A cysteine sits among small alanines and charged glutamates on the helical surface of our target, MORF4 family associated protein 1 like 2, from Boreoeutheria. What should a 72-residue minibinder set against such a surface? Every structure and binding effect here is a computational prediction, not a measurement.

Target sequence: MRPVDADEAREPREEPGSPLSPAPRAGRENLASLERERARAHWRARRKLLEIQSLLDAIKSEVEAEERGARAPAPRPRAEAEERVARLCAEAERKAAEAARMGRRIVELHQRIAGCECC

Starting binder: QGLRREIDGRTLTIEIEAASPSQFLDYGLRLLPEARADERIRAEIALFIARALLLMRRGERRITFTAELPPQ

This is the structural model for those sequences.
């Protein structure tokens, strides 16, 4: 069921670094750590995307109100509404840039994990 | 006016022609849940929407976005 995704948005538990063995198992410890890090990056990106979608919905409501007011016979003062929309857009851009960085991190982790599995 | 979405190989191209910023957001918000790529490409689309909105508010009415889809 689609609502199950909300329950799965919980951040994967991070296990504190505790090397199982020094040198011979560094590759195995690295792989497990990389896999956990990839899972966290996916979770963080997913949460950020949900925040961005909510923010864009809010921006849409504000922009629609602006457009209705501009068409009214006695238009409302626009400076406060324009500043509010600009602030929301800047926040949306910051969040989207962060999500994009998470996406690039996911690709990097995927490549490193694939390198660890080649043997 | 409308939304075009095209995939050629691994290249995604999105073109939006909208009469107003709110219409642009209508098209853009439909793209986010429909993106077939993982969180990475959805994040790039979100970034495009946020930046392109500023252009729409300044009078632009046709905006194009192109991205490379990540490997599967």
């Amino acid at each position: 069921m689609r609502p199950v995704d909300a329950d799965e948005a919980r951040e994967p538990r991070e296990e504190p670094g505790s090397p199982l063995s020094p040198a011979p198992r560094a590759g195995r410890e690295n792989l497990a750590s990389l896999e956990r890090e990839r899972a966290r990056a996916h979770w963080r990106a997913r949460r950020k995307l949900l925040e961005i979608q909510s923010l864009l919905d809010a921006i849409k409501s504000e922009v629609e109100a602006e457009e209705r007011g501009a068409r009214a016979p006695a238009p409302r003062p626009r400076a406060e509404a324009e500043e509010r929309v600009a602030r929301l857009c800047a926040e949306a851009e910051r969040k989207a840039a962060e999500a994009a960085r998470m996406g690039r991190r996911i690709v990097e982790l995927h490549q490193r994990i694939a390198g660890c599995e080649c043997c | 006016q409308g939304l075009r979405r095209e995939i050629d190989g691994r290249t995604l191209t999105i073109e939006i022609e909208a009469a107003s910023p709110s219409q642009f957001l209508d098209y853009g918000l439909r793209l986010l849940p429909e993106a077939r790529a993982d969180e990475r490409i959805r994040a790039e689309i979100a970034l495009f929407i946020a930046r392109a909105l500023l252009l729409m508010r300044r009078g632009e009415r046709r905006i194009t976005f192109t991205a490379e889809l990540p490997p599967q």

The binder's first helix lies along target Leu56 to Glu67, while its second runs from target His42 and Val107 at one end to Cys89 and Val85 at the other. Substitutions are always in the binder, and each variant is compared with the parent sequence, the best design so far.

Does p.Arg57Met help or hurt?

Prediction: Neither, so the parent sequence stays. Arginine on the second helix forms a salt bridge with target Glu66 and rests on Val85. Methionine keeps Val85 and meets Glu82, suggesting that packing can replace this bridge.

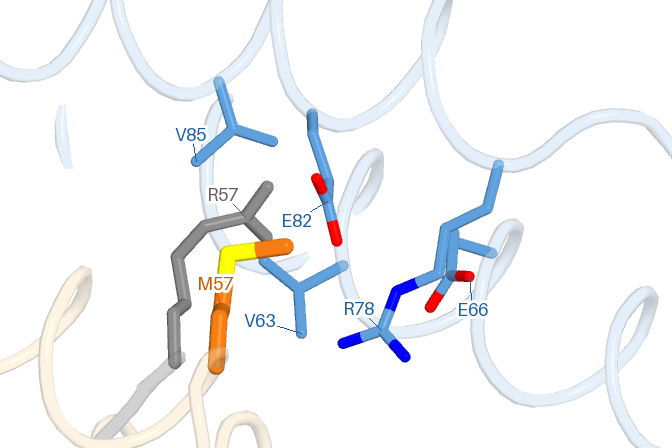
The p.Arg57Met substitution near target Glu66, Glu82 and Val85, with the old side chain gray, the new one orange and target residues blue. Only one of the repeated predictions is pictured each time, with dashes for its possible hydrogen bonds; the text follows the consensus of the predictions, so the two can differ.

How does p.Asp26Asn + p.Arg51His + p.Leu53Ser affect complex formation?

Prediction: It is strongly disfavoured, and no reliable complex emerges. In the parent sequence, binder Asp26 and Arg51 pair with target Lys60 and Glu93, and binder Leu53 covers target Cys89. Removing charge and hydrophobic surface together may be too much.

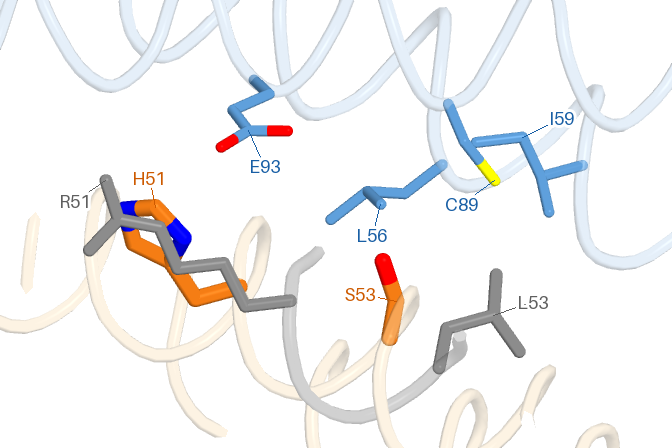
The p.Arg51His and p.Leu53Ser substitutions with target Leu56, Ile59, Cys89 and Glu93.

Is binding diminished in the p.Leu25Ile + p.Arg40Ile + p.Arg57Ile variant?

Prediction: Yes, diminished. Ile25 adds target Leu56 and Val63, and Ile40 adds target Ile106, but Ile57 gives up the bridge to target Glu66 and only grazes Val85. Wider contact need not mean a better fit.

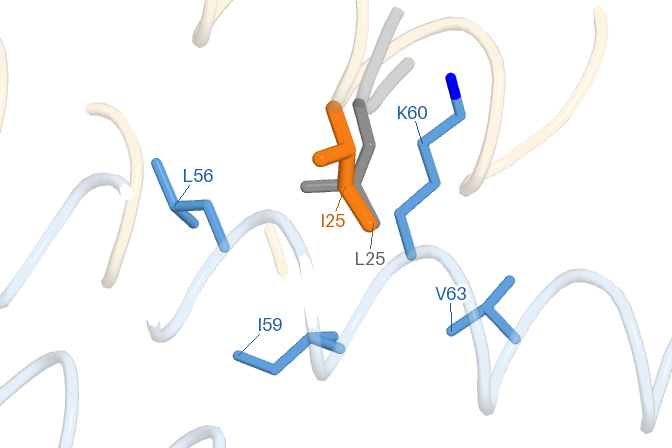
The p.Leu25Ile substitution with target Leu56, Ile59, Lys60 and Val63.

Does p.Leu25Met + p.Leu29Ile + p.Leu53Ile help or hurt?

Prediction: Neither. The binder shifts, with Met25 and Ile53 reaching target Leu56, while Ile29 keeps leucine's partners, target Leu56 and Lys60. These swaps preserve hydrophobic character, which may explain the tolerance.

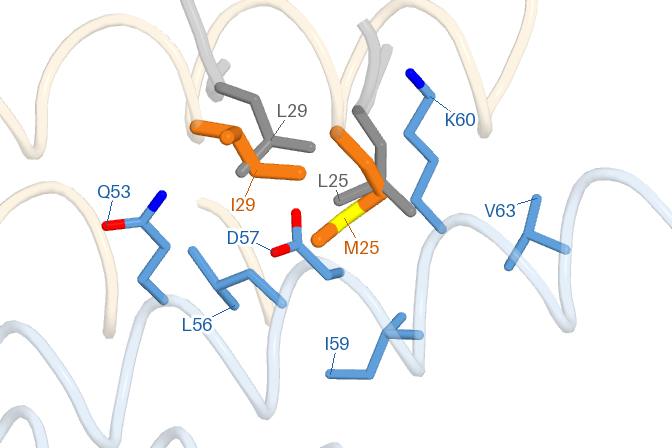
The p.Leu25Met and p.Leu29Ile substitutions with target Leu56, Ile59 and Lys60.

What does p.Ala46Glu + p.Leu47Phe + p.Arg57Asn do to complex formation?

Prediction: It is heavily disfavoured, leaving no trustworthy placement. Binder Ala46 lies near target Leu49, Ile52 and Ala96, and binder Leu47 against target Ala96 and Ala97. Charge and bulk plausibly disrupt this close fit, though the arginine that bridges to target Glu66 also goes.

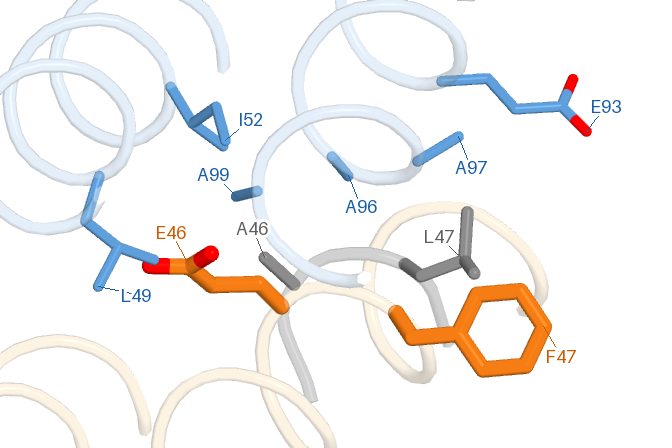
The p.Leu47Phe and p.Ala46Glu substitutions, laid onto the parent's pose, with target Leu49, Ile52, Ala96 and Ala97.

Is binding diminished in the p.Leu29Met + p.Arg42Gln + p.Ala50Val variant?

Prediction: No; it is enhanced, and this becomes the parent sequence. Met29 adds target Asp57 to Leu56 and Lys60, and Gln42 keeps arginine's contact with target Leu49. Val50 adds target Cys89 to Ala92 and Glu93, while binder Leu53 leaves the cysteine. Fuller packing is a likely reason, but we cannot credit one substitution.

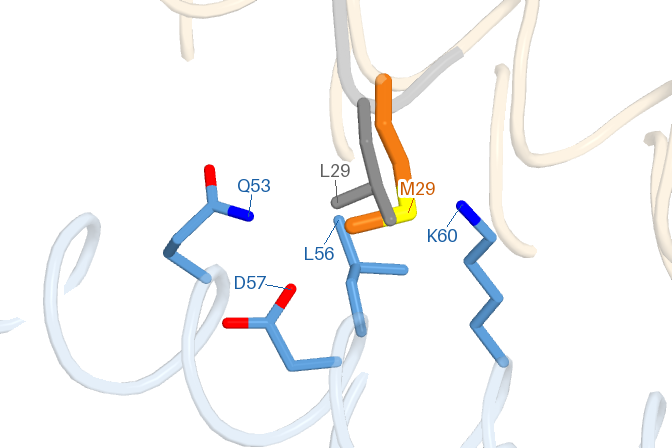
The p.Leu29Met substitution with target Leu56, Asp57 and Lys60.

Does p.Pro21Asn + p.Arg40Val + p.Leu47Ile help or hurt?

Prediction: It hurts. Asn21 gains a backbone hydrogen bond to target Glu67, and Val40 extends from target Gly103 to Ile106 and Val107. Ile47 keeps target Ala96 but trades Glu93 for Ala100, a change of fit that might outweigh those gains.

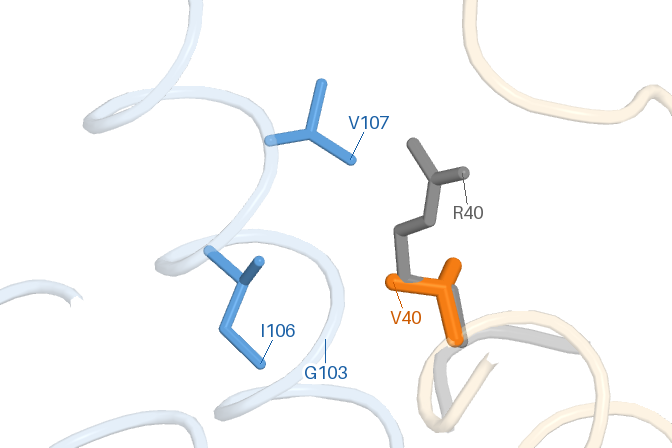
The p.Arg40Val substitution with target Gly103, Ile106 and Val107.

How does complex formation respond to p.Leu47Ala?

Prediction: It is disfavoured. Leucine lies against target Glu93 and Ala96, whereas alanine scarcely reaches Ala96. Since this substitution comes alone, we can infer that leucine's shape usefully fills the space.

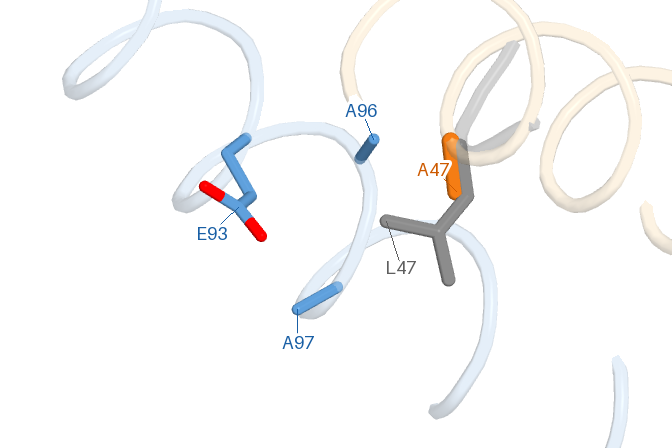
The p.Leu47Ala substitution with target Glu93, Ala96 and Ala97.

Is binding diminished in the p.Arg40Gln variant?

Prediction: No, it is undiminished, though no better. Glutamine keeps target Gly103 and adds Val107, so positive charge seems unnecessary at this end of the second helix.

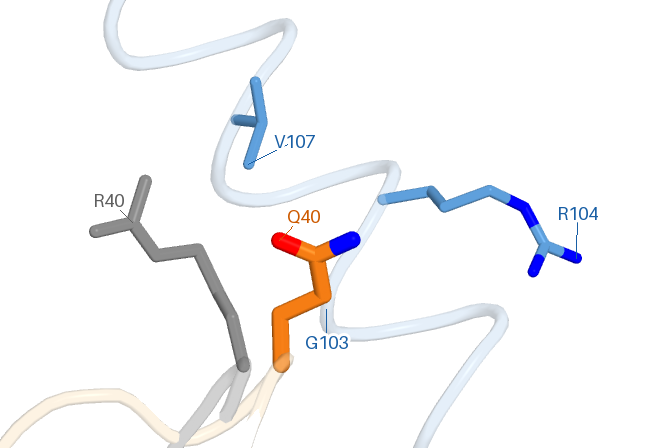
The p.Arg40Gln substitution with target Gly103, Arg104 and Val107.

Does p.Pro21Arg + p.Glu39His + p.Ala43Leu help or hurt?

Prediction: It hurts badly. Arg21 bridges to target Glu66 and Glu82, while binder Arg57 loses Glu66. His39 keeps the hydrogen bond to target His42 but leaves Ala45 and Leu49. Leu43 trades target Ala100 for Leu49, perhaps too bulky for alanine's place.

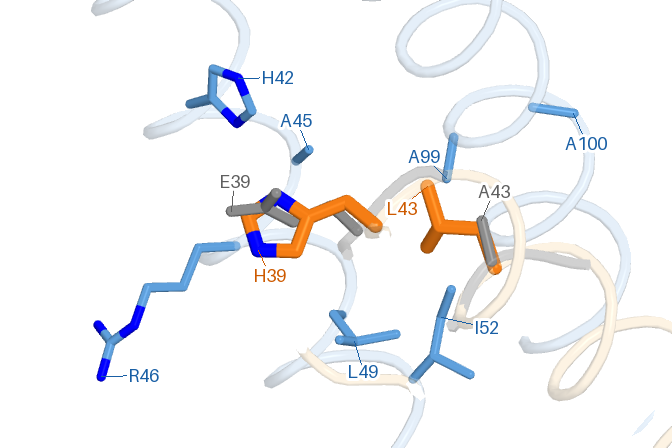
The p.Ala43Leu and p.Glu39His substitutions with target His42, Arg46, Leu49, Ala99 and Ala100.

What is the effect of p.Leu25Tyr + p.Glu44Gln + p.Arg57Lys on complex formation?

Prediction: It is sharply disfavoured, with no dependable binding geometry. Binder Glu44 only brushes target Ala100, and lysine preserves the charge facing target Glu66. That makes tyrosine a suspect, though unproven: its ring may overfill leucine's place against target Lys60 and Val63.

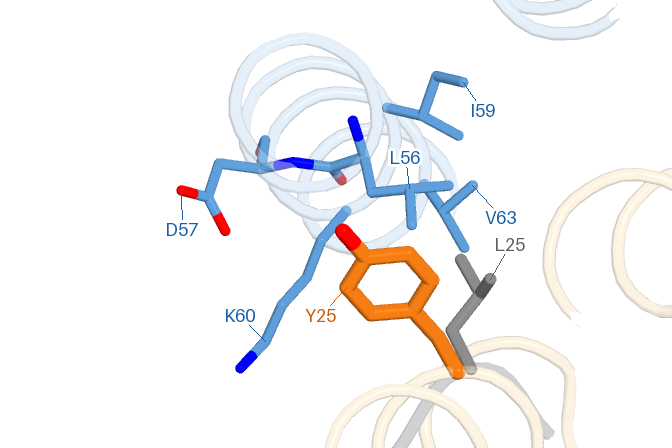
The p.Leu25Tyr substitution with target Ile59, Lys60 and Val63.

Is binding diminished in the p.Pro21Ser variant?

Prediction: No, it is about the same. Proline just skims target Val63 and Glu67. Serine makes a backbone hydrogen bond to Glu67, which apparently adds little at this edge of the interface.

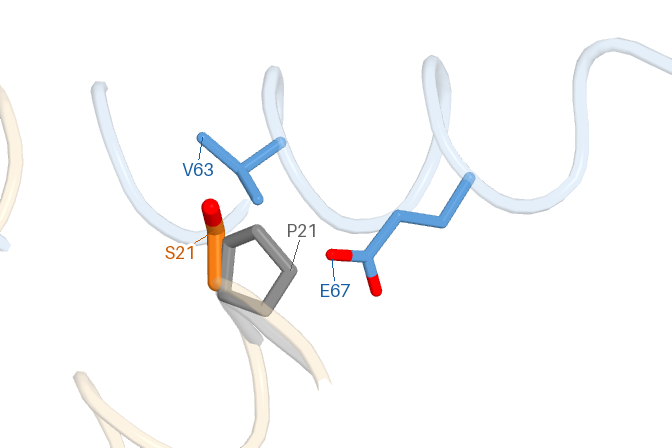
The p.Pro21Ser substitution with target Val63 and Glu67.

Does p.Pro21Asp help or hurt?

Prediction: Neither. Aspartate makes the same backbone bond but brings negative charge near target Glu66 and Glu67. Salt bridges appearing elsewhere, from binder Glu39 and Glu44 to target Arg46 and Arg104, may offset the repulsion.

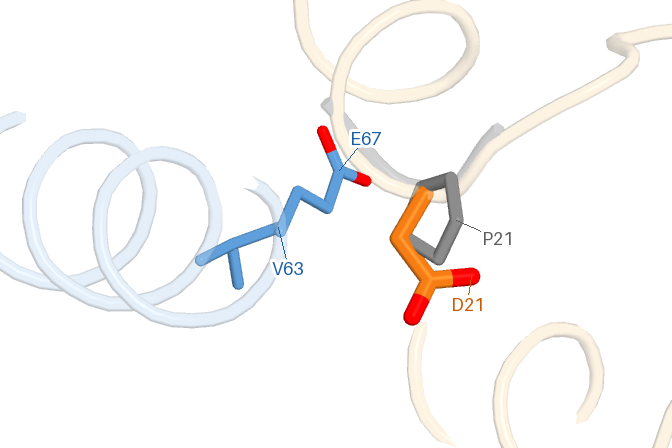
The p.Pro21Asp substitution with target Val63 and Glu67.

What happens to complex formation with p.Gln42Arg?

Prediction: It is essentially unaffected, and glutamine stays. Either side chain rests on target Leu49. This reversal suggests that the earlier gain comes from binder Met29, Val50 or both.

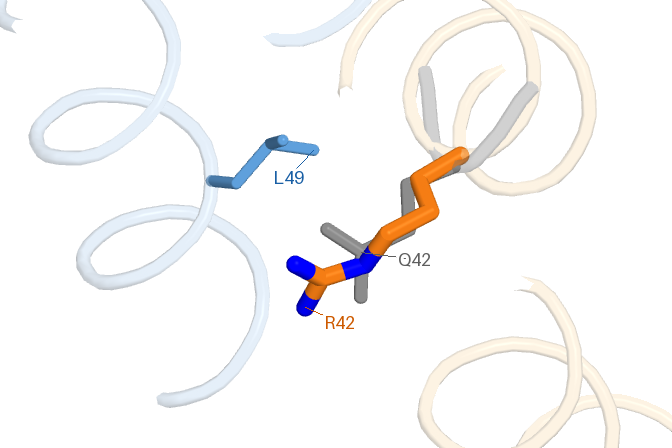
The p.Gln42Arg substitution with target Leu49.

Is binding diminished in the p.Leu54Arg variant?

Prediction: No; it is enhanced, giving us a new parent sequence. Leucine touches target Cys89, whereas arginine forms a salt bridge with target Glu93, alongside binder Arg51. With binder Val50 already covering the cysteine, charge pairing seems the better use of this position.

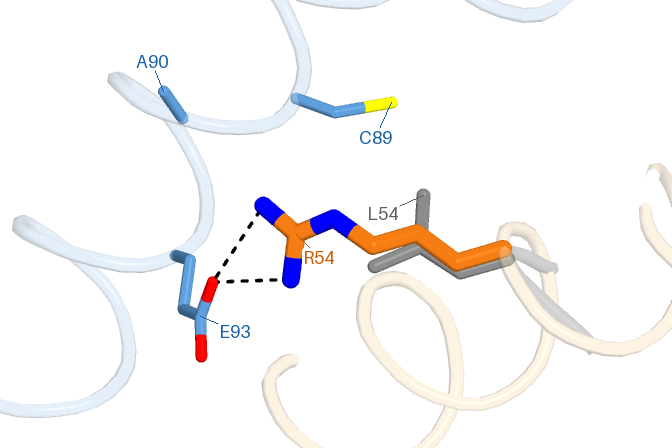
The p.Leu54Arg substitution with target Cys89, Ala90 and Glu93.

Does p.Val50Pro help or hurt?

Prediction: It hurts. Both residues meet target Cys89, Ala92 and Glu93, so the contacts do not explain the loss. Proline lacks a backbone amide hydrogen and probably strains the second helix.

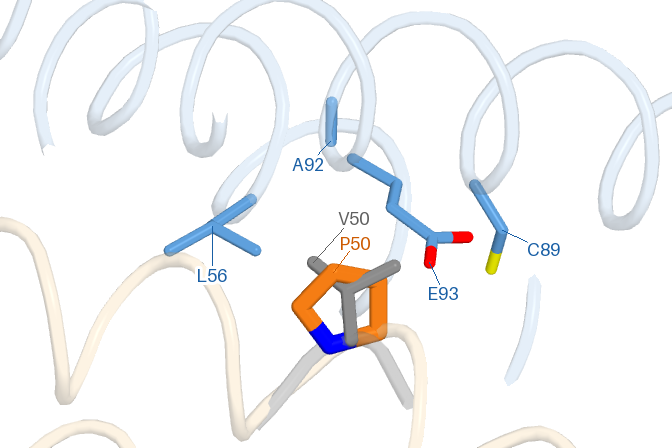
The p.Val50Pro substitution with target Cys89, Ala92 and Glu93.

How does p.Arg40Tyr + p.Glu44Asp + p.Arg57Tyr affect complex formation?

Prediction: It is disfavoured. Tyr40 keeps target Gly103 but loses Arg104, and Asp44, like glutamate, hardly meets target Ala100. Tyr57 loses the bridge to target Glu66 and the Val85 contact without methionine's compensating packing, which may contribute.

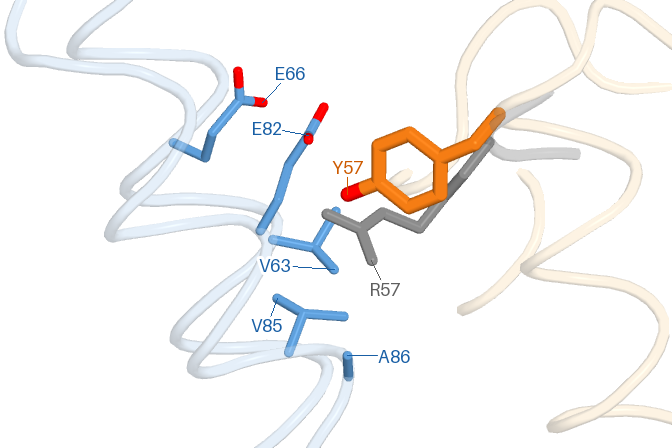
The p.Arg57Tyr substitution with target Val63, Glu66 and Val85.

Is binding diminished in the p.Leu25Ile variant?

Prediction: Yes, diminished. Isoleucine keeps target Lys60 and Val63 and adds Ile59, but binder Met29 loses Lys60. Branching close to the backbone may suit this helical position poorly, and could also contribute to the earlier loss involving Ile25.

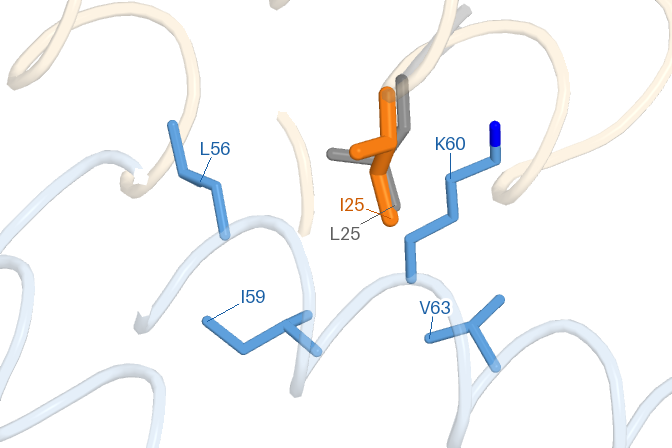
The p.Leu25Ile substitution with target Leu56, Ile59, Lys60 and Val63.

Does p.Ala43Phe + p.Val50Met + p.Arg54Tyr help or hurt?

Prediction: It hurts greatly. Phe43 leaves target Ala100 for Ala45 and Leu49, and Met50 loses target Cys89. Tyr54 gives up the bridge to target Glu93 and finds no lasting partner. Crowding and lost charge pairing could both matter.

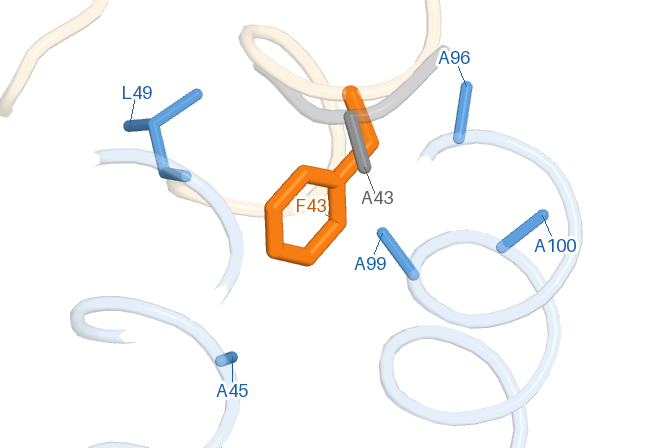
The p.Ala43Phe substitution with target Ala45, Leu49, Ala99 and Ala100.

The best design overall therefore carries p.Leu29Met + p.Arg42Gln + p.Ala50Val + p.Leu54Arg. It is predicted to bind far better than the starting binder, with a confidently modelled interface.

Final binder: QGLRREIDGRTLTIEIEAASPSQFLDYGMRLLPEARADERIQAEIALFIVRALRLMRRGERRITFTAELPPQ

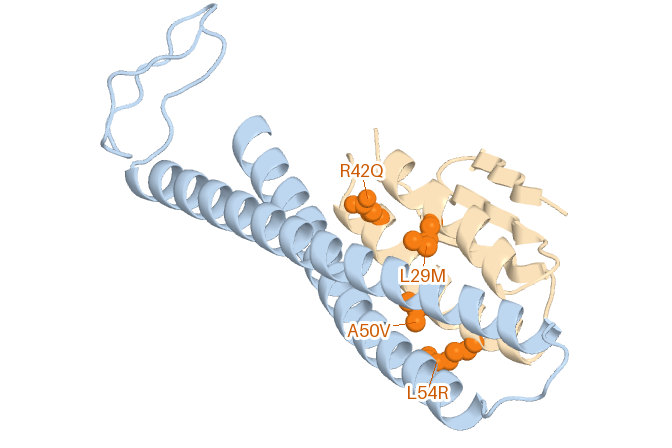
The whole final complex, target pale blue and binder pale orange, with side chains that differ from the start as orange spheres.

So what does this target want? The predictions favour a closely fitted hydrophobic centre. On the binder's first helix, that means Leu25 and Met29 against the target's Leu56 to Val63 stretch. On the second, it means Leu47 against target Ala96 and Val50 over target Cys89, with small residues apparently suiting binder positions 43 and 46.

Around that centre, the favoured design pairs charges: binder Arg51 and Arg54 with target Glu93, binder Arg57 with target Glu66, binder Asp26 with target Lys60, and binder Glu39 with target Arg46 beside His42. Binder Ser22 adds hydrogen bonds to target Glu67. Of the charged residues, Arg54 has the clearest support, while methionine can stand in for Arg57. Binder positions 21, 40 and 42 accept some polar alternatives without gain.

The predictions argue against isoleucine at binder position 25, alanine at 47 and proline at 50. Less certainly, because these come only in combinations, they also discourage bulky residues at 25, 43 and 47, and a charge at 46.